Mutating an antibody Fv against an Aerococcaceae ACT domain-containing protein

Target: MKAFISVSGKDRVGILASVSTLCQQYNANILDVSQTILDDYFTMGMLVSIDQLSASFSDFQDALQTKISDMQIHVMHEDSFTAMQRI

Starting Fv, numbered sequentially along each chain: VH: QVQLQQPGAELVKPGASVKLSCKASGYTFTIYEMNWVKQRPGQGLEWIGNIYPLVGLANYNERFKSKATLTVDTSSSTAYMQLSSLTSDDSAVYYCARDGKFTLTPEYWGQGTLVTVSA VL: EIVMTQAAPSVPVTPGESVSISCRSSKSLVNFYGKLILYWFLQRPGQSPQLLIYRATKRASGVPDRFSGSGSGTAFTLRISRVEAEDVGVYYCLQDLDDRLTFGAGTKLELK

Predicted structure:
């Protein structure tokens, strides 16, 4: 079971560090990370394993949305992005 | 039981440096950020900065970036703050405080170290 | 920098009464998901700060239900019903919207 985390907004120090730390706290193993800074705009995609989460998925999502308060962060179940396949 | 152990007091001379310790126990040290907070006698709380021990990245309040340096030693589960070029304005209690897992704010506090800068 | 203002430096109270402590921020503390990134702390005499309320309205573990938080955008209130002697101390609000924590100056609760 995997989840995809996307983060976007105005770049600042500590975004990757804070997301990575929360993943470790919730036992979400980081599988892959891709990030780009274009001008002063930050974007990051992160794939994590959620098989061994130490809390509910909603608690994990809530923690990310609270900690990354100054950016858009979206957390998507594998089932959700599988359902996004085109007809 | 999360515990943050700080020395009770440090007496230092003007112009010197001091390195304050915060020894953590009862949790996995590397996966929670550590904050440092200053409180001058009879005054309020002032955030100095934080450090993410997993990666060693520190963020500073702009007022303290030339005064304080935050580091960690993960092998001893200890956070450090070095204060440089000490003056009487640096006389204060200095707390370390760990973020809570669900609260995501400084929830577990050390007892503080009283730094006294005296000629 | 987000400035936090606690206009009252002290509030006298008689035990058993209710009291409200106010905090204002220079910028809205509502994040993209509608969460209020505002916290309340109590520092009793001679003690370290203790977290009371997180995300404006939620009580931390072990905090009695006579403590409650409310507010919107830039104006926040901590309410203490049936004040007890152990509630004496300095109350601080804190914001953490931009990973640059700022405290209010504190409001001292005093028994009269």
């Amino acid at each position: 079971m995997k989840a995809f985390i996307s983060v976007s907004g105005k770049d600042r120090v500590g975004i990757l560090a804070s997301v990575s730390t929360l993943c470790q706290q919730y036992n979400a193993n980081i599988l892959d990370v891709s990030q780009t800074i274009l001008d002063d705009y930050f974007t990051m995609g992160m794939l994590v394993s959620i098989d061994q989460l130490s809390a509910s998925f909603s608690d994990f999502q809530d923690a990310l949305q609270t900690k990354i308060s100054d950016m858009q962060i979206h957390v998507m179940h594998e089932d959700s992005f599988t359902a996004m396949q085109r007809i | 039981q999360v515990q943050l152990q700080q020395p009770g007091a440090e007496l230092v001379k003007p112009g010197a440096s001091v390195k304050l310790s915060c020894k953590a126990s009862g949790y996995t040290f590397t996966i929670y950020e550590m904050n440092w907070v200053k409180q001058r006698p009879g005054q309020g709380l002032e955030w100095i900065g934080n450090i993410y021990p997993l990666v060693g990245l520190a963020n500073y309040n702009e007022r303290f970036k030339s005064k304080a340096t935050l580091t960690v030693d993960t092998s001893s589960s200890t956070a450090y703050m070095q204060l440089s070029s000490l003056t009487s304005d640096d006389s204060a209690v200095y707390y370390c405080a760990r973020d809570g897992k669900f609260t995501l704010t400084p929830e577990y506090w050390g007892q503080g170290t009283l730094v006294t800068v005296s000629a | 920098e987000i400035v936090m203002t606690q206009a009252a430096p002290s509030v006298p109270v008689t035990p058993g009464e209710s009291v409200s402590i106010s905090c204002r921020s220079s910028k809205s503390l509502v994040n993209f998901y509608g969460k209020l990134i505002l916290y309340w702390f109590l520092q009793r005499p001679g003690q370290s700060p203790q977290l009371l309320i997180y995300r404006a309205t939620k009580r931390a573990s072990g905090v009695p239900d006579r403590f409650s938080g409310s507010g919107s955008g830039t104006a926040f209130t901590l309410r203490i019903s049936r004040v007890e002697a152990e509630d004496v101390g300095v109350y601080y609000c804190l914001q953490d919207l931009d990973d640059r924590l700022t405290f209010g100056a504190g409001t001292k609760l005093e028994l009269k």

All structures and binding changes described here came from computational prediction, and none was measured in the lab.

Step 1 made heavy L54M + L104F and light Y39D + D96S in the starting design, and was expected to reduce affinity sharply. Heavy L54 (CDR-H2) had packed against target Q24, and heavy L104 (CDR-H3) against target A63 and T66. Light Y39 and D96 had only grazed target T66 and K67, respectively. The variant could not be placed on the target with confidence, so no one mutation could be blamed. The starting design remained the incumbent, the best so far.

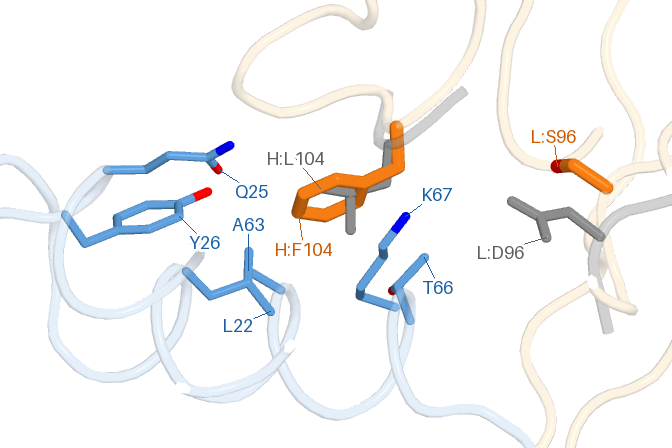
Heavy L104F and light D96S with target residues including A63, T66 and K67, the old side chains in gray, the new in orange and the target's in blue. Here and below, any dashes link polar atoms that lie close in one sampled model; the description keeps to bonds found in a majority of the models.

Step 2, heavy K101Q + light K35L, was expected to leave affinity about unchanged. In CDR-H3, heavy K101 had packed on target Y26 and hydrogen-bonded to target S54. Glutamine kept the packing and instead formed hydrogen bonds with the target's Q25 backbone and, through its own backbone, with Y26. In CDR-L1, light K35 had formed a salt bridge with target D62 and lain against Q65 and T66. Leucine kept only the T66 contact, and light R55 also lost its bridge to D62. Gains and losses may have cancelled, and the pair was not kept.

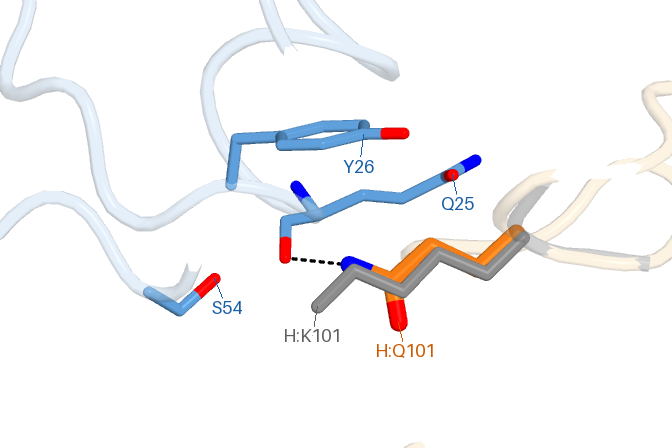
Heavy K101Q with target Q25, Y26 and S54.

With heavy K101Q + light K35T, step 3 was expected to enhance affinity. Heavy Q101 simply packed on target Y26, light T35 hardly reached target T66, and the bridges to target D62 were again lost. Light F32 left target D70, but light I37 now lay against target S69, light D98 against D70, and light L97 made a backbone-to-backbone hydrogen bond with D70. Only light 35 differed from step 2, so threonine was favored over leucine there, perhaps because a smaller side chain let the light chain settle onto the target's S69–D70 loop. This variant became the incumbent.

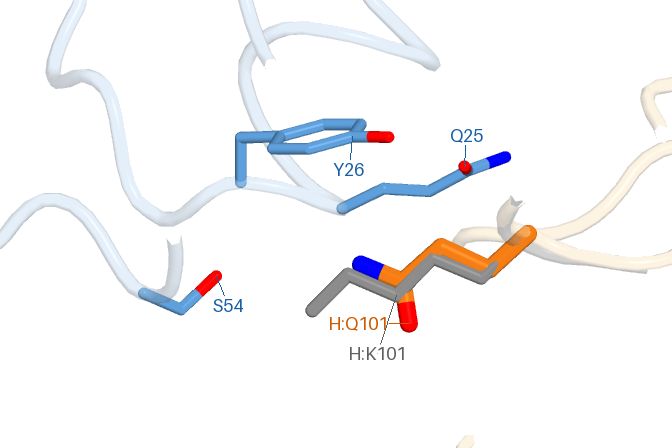
Heavy K101Q beside target Q25, Y26 and S54.

Step 4 introduced heavy Y52F + Q101K and was expected to reduce affinity. Without its hydroxyl, the ring at heavy 52 (CDR-H2) still rested on target A17 and S18. The restored lysine gave up glutamine's packing on target Y26 and only skimmed that area. Heavy L54 and L57 lost contact with target S20 and A17, respectively, and the light L97 backbone bond disappeared. The contacts made lysine the likelier cause, though it was not tested alone. Both mutations were dropped.

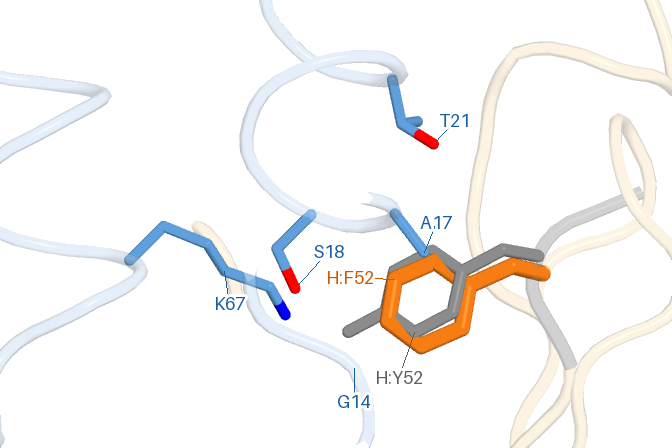
Heavy Y52F with target A17, S18, T21 and their neighbors.

In step 5, light L97E was expected to reduce affinity greatly. This CDR-L3 leucine had packed on target S69 while its backbone bonded to target D70. No reliable complex emerged with glutamate, possibly because it put a negative charge close to that aspartate. Leucine stayed.

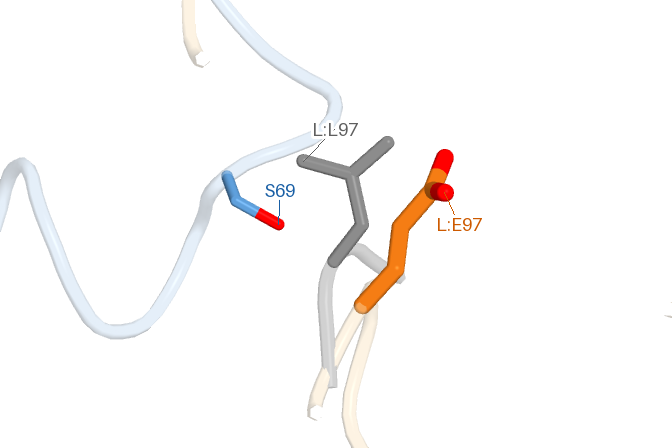
Light L97E with target S69.

Heavy L54D, in step 6, was expected to enhance affinity. Leucine had lain against target S20 and Q24, both polar helix residues. Aspartate made a hydrogen bond to Q24, while heavy V55 and L57 came away from target A17. A short hydrogen-bond acceptor apparently suited this polar surface better than a hydrophobic side chain, and the mutation joined the incumbent.

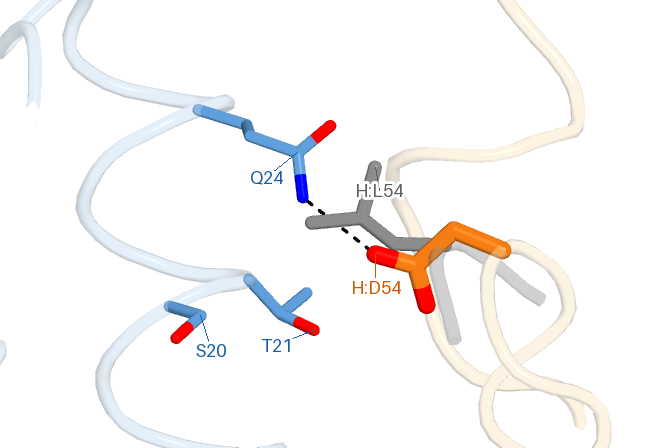
Heavy L54D with target S20, T21 and Q24.

Step 7 combined heavy Y52F + D99V + F102R + P106L and was expected to enhance affinity. Heavy F52 kept the packing on target A17 and S18 and added T21. In CDR-H3, heavy 99 exchanged a salt bridge with target K67 for packing against it, plausibly along the lysine's hydrocarbon stem, while heavy E33 still supplied a countercharge. Heavy F102 had only brushed target Y26, and arginine there made no lasting contact, nor did either residue at heavy 106. All four mutations were carried forward, with the credit unassigned.

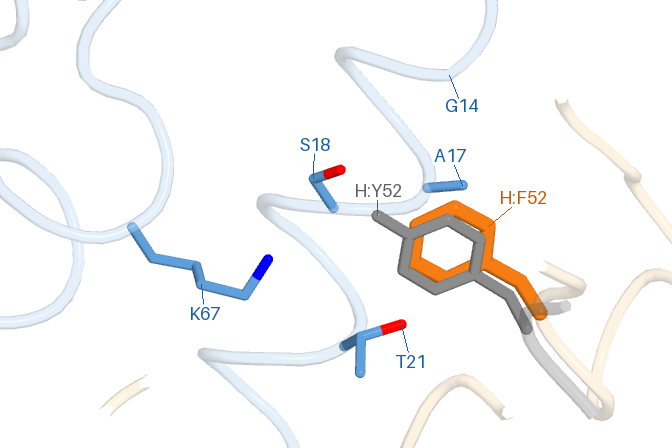
Heavy Y52F with target G14, A17, S18, T21 and K67.

A large reduction in affinity was expected from step 8, heavy D54A + Q101R and light T35L + D99G. Heavy A54 could not keep the hydrogen bond to target Q24. Heavy R101 bonded to target S54, abandoning glutamine's hold on the Q25 backbone and Y26. Light L35 packed on target T66, which threonine had hardly reached. Light D99 (CDR-L3), first paired with target K67, had by now formed a salt bridge with target R12, and glycine removed it. The light L97 backbone bond returned, but heavy V99 slipped off K67. The lost polar contacts probably added up, and the set was discarded.

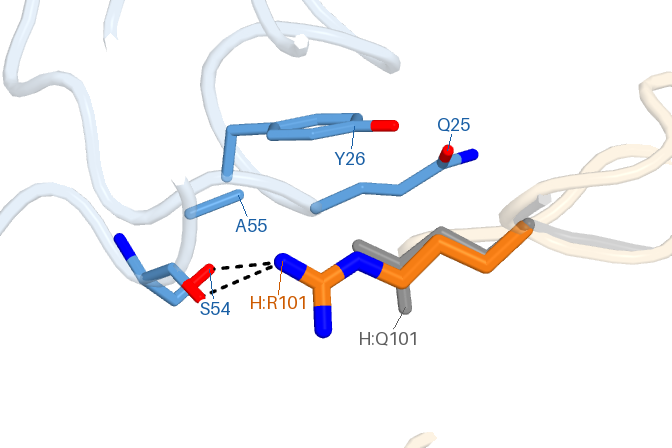
Heavy Q101R with target Q25, Y26, S54 and A55.

Step 9, heavy A58L, was expected to reduce affinity substantially. Alanine had just grazed target V13, and leucine made no persistent contact. Although heavy Q101 gained a backbone bond to target Y26, heavy F52 lost its packing on target A17 and S18, and heavy L57 came off V13. The extra bulk may have displaced CDR-H2, so alanine was retained.

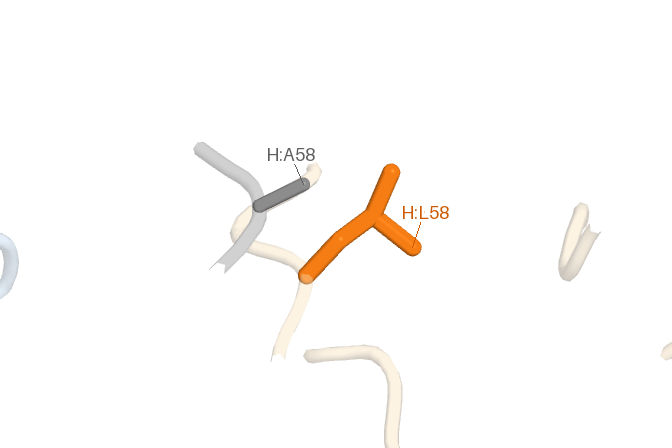
Heavy A58L, with no target residue near enough to be drawn.

For heavy L57V, step 10, affinity was expected to stay much the same. Leucine had packed on target V13, whereas the shorter valine only skimmed V13, G14 and A17. That packing seemed to contribute little. The incumbent stood.

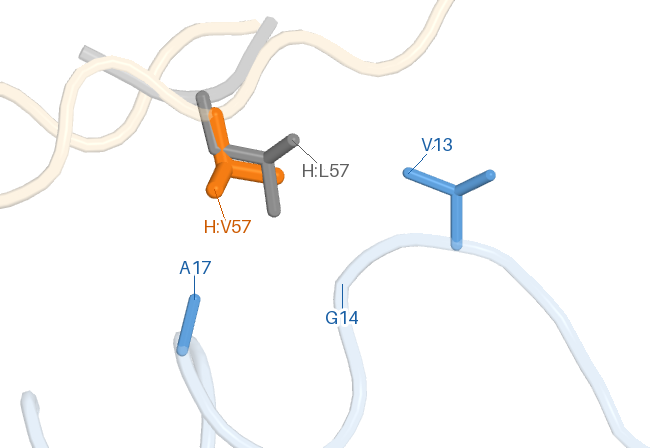
Heavy L57V with target V13, G14 and A17.

Step 11 made heavy F52T, which was expected to reduce affinity steeply. Phenylalanine had covered target A17, S18 and T21, and with threonine the binding mode became uncertain. Those small helix residues presumably left room for a broad ring, which both tyrosine and phenylalanine offered and threonine did not. F52 was kept.

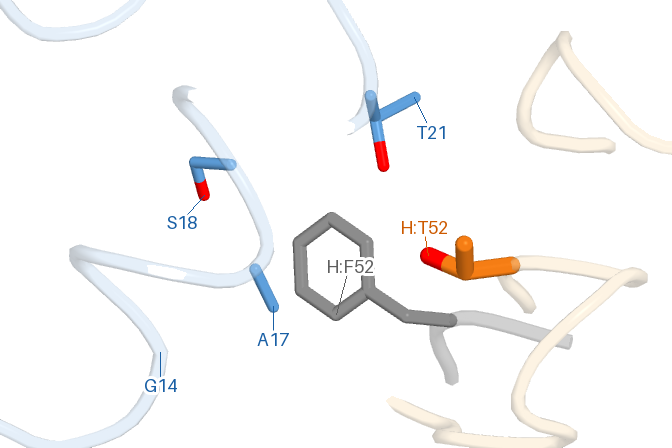
Heavy F52T with target G14, A17, S18 and T21.

Light Y33N was step 12, and was expected to reduce affinity. The CDR-L1 tyrosine had packed on target Q65 and hydrogen-bonded to the backbone of I73, in a target strand. Asparagine still packed on Q65 and bonded to it, but lost the link to I73, and heavy V99 lost contact with target K67. Tyrosine's reach to the strand appeared to be worth more than the new bond, and it stayed.

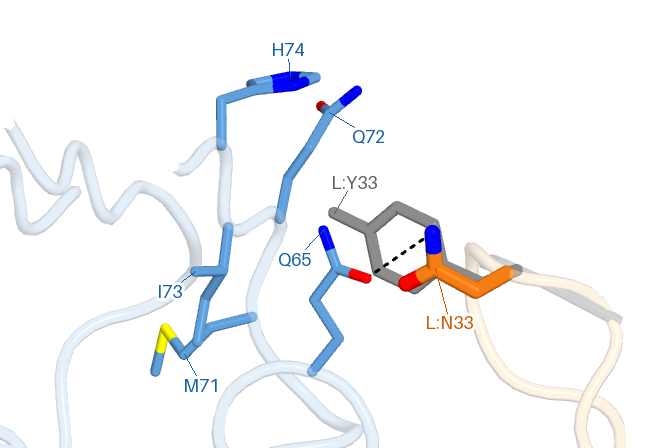
Light Y33N with target Q65, I73 and nearby residues.

In step 13, heavy N59S was expected to have little effect on affinity. Asparagine had brushed target V13 and G14, and serine brushed only V13, consistent with a position on the rim of the interface. The mutation was not adopted.

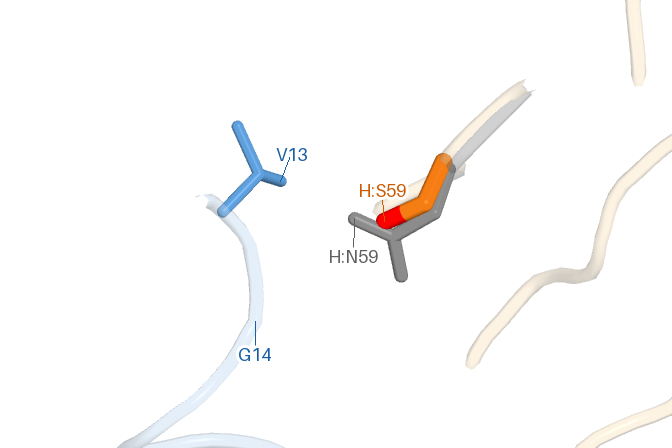
Heavy N59S with target V13 and G14.

Step 14, heavy I31L in CDR-H1, was expected to leave affinity essentially level. Leucine kept isoleucine's packing on target Q24 but not on Q25. The hydrogen bond to Q25 survived, probably because it came from the binder's backbone. Isoleucine remained.

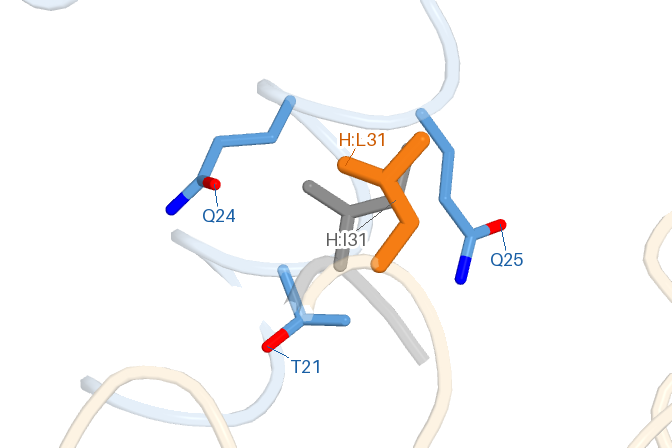
Heavy I31L with target T21, Q24 and Q25.

Heavy E33G, step 15, was expected to reduce affinity severely. This CDR-H1 glutamate had formed a salt bridge with target K67, and without it no dependable complex was predicted. With heavy 99 now valine and light D99 paired with target R12, the lysine was probably left without a countercharge, although glycine might also have loosened the loop. E33 stayed.

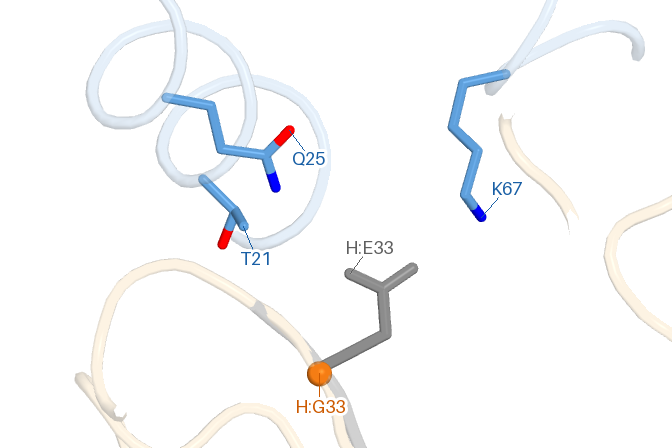
Heavy E33G, with the variant overlaid on the earlier design's pose, beside target T21, Q25 and K67.

Step 16 brought together heavy Y32W + F52Y + L57I and light Y33K, and was expected to reduce affinity greatly. Heavy Y32 had packed on target Q25, heavy F52 on A17, S18 and T21, and heavy L57 on V13, while light Y33 had linked target Q65 and I73. The variant's placement was too uncertain to show new contacts. Earlier designs had accommodated tyrosine at heavy 52 and valine at heavy 57, so suspicion fell on the bulky tryptophan or the loss of light Y33, without settling on either. None was kept.

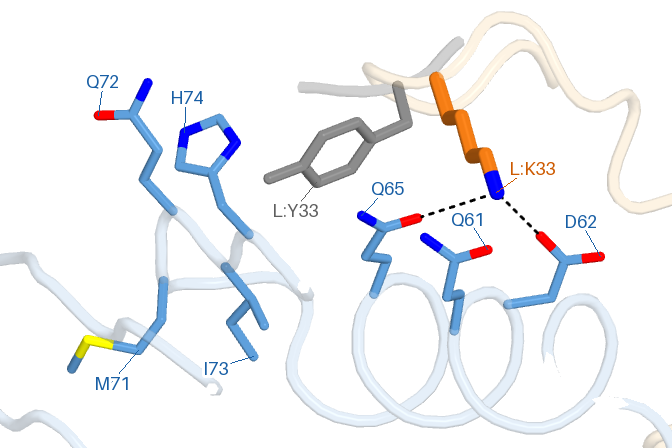
Light Y33K with target residues including D62, Q65 and I73.

Step 17, heavy D54Q + light N31L, was expected to reduce affinity by a wide margin. Heavy D54 had hydrogen-bonded to target Q24. Light N31 (CDR-L1) had bonded to the target's Q65 backbone and to S69, on which it also packed. The variant had no well-defined position on the target. Leucine's side chain could not make asparagine's bonds, a plausible cause, but the longer residue at heavy 54 may have contributed. Both were rejected.

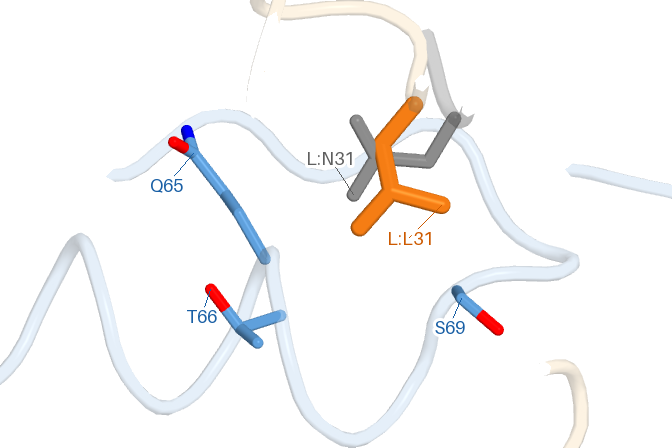
Light N31L with target Q65, T66 and S69.

The best design overall was the incumbent from step 7, carrying heavy Y52F + L54D + D99V + K101Q + F102R + P106L and light K35T. Its interface was predicted with confidence, and its affinity was expected to be greatly enhanced over the start.

Final Fv: VH: QVQLQQPGAELVKPGASVKLSCKASGYTFTIYEMNWVKQRPGQGLEWIGNIFPDVGLANYNERFKSKATLTVDTSSSTAYMQLSSLTSDDSAVYYCARVGQRTLTLEYWGQGTLVTVSA VL: EIVMTQAAPSVPVTPGESVSISCRSSKSLVNFYGTLILYWFLQRPGQSPQLLIYRATKRASGVPDRFSGSGSGTAFTLRISRVEAEDVGVYYCLQDLDDRLTFGAGTKLELK

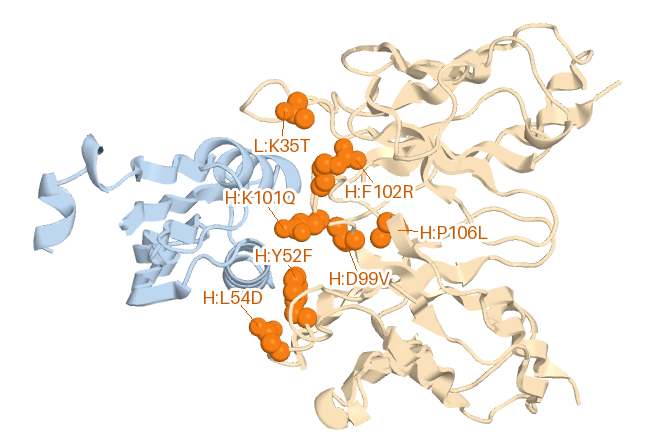
The final complex, with the target in pale blue, the binder in pale orange and the side chains that differ from the start as orange spheres.

The predictions favored an acid at heavy 33 for target K67, an aromatic ring at heavy 52 over target A17, S18 and T21, and aspartate rather than leucine at heavy 54 for target Q24. On the light chain they favored tyrosine at 33, reaching the target's I73 backbone, and threonine over leucine at 35. Heavy V99 against target K67, heavy Q101 at Q25 and Y26, light N31 at Q65 and S69, and light D99 at R12 also belonged to the preferred interface, but were varied only alongside other mutations.

Conservative swaps at heavy 31, 57 and 59 were tolerated, and the salt bridges to target D62 appeared dispensable. The predictions argued against extra bulk at heavy 58, an acid at light 97 near target D70, and small replacements for heavy E33, heavy F52 or light Y33.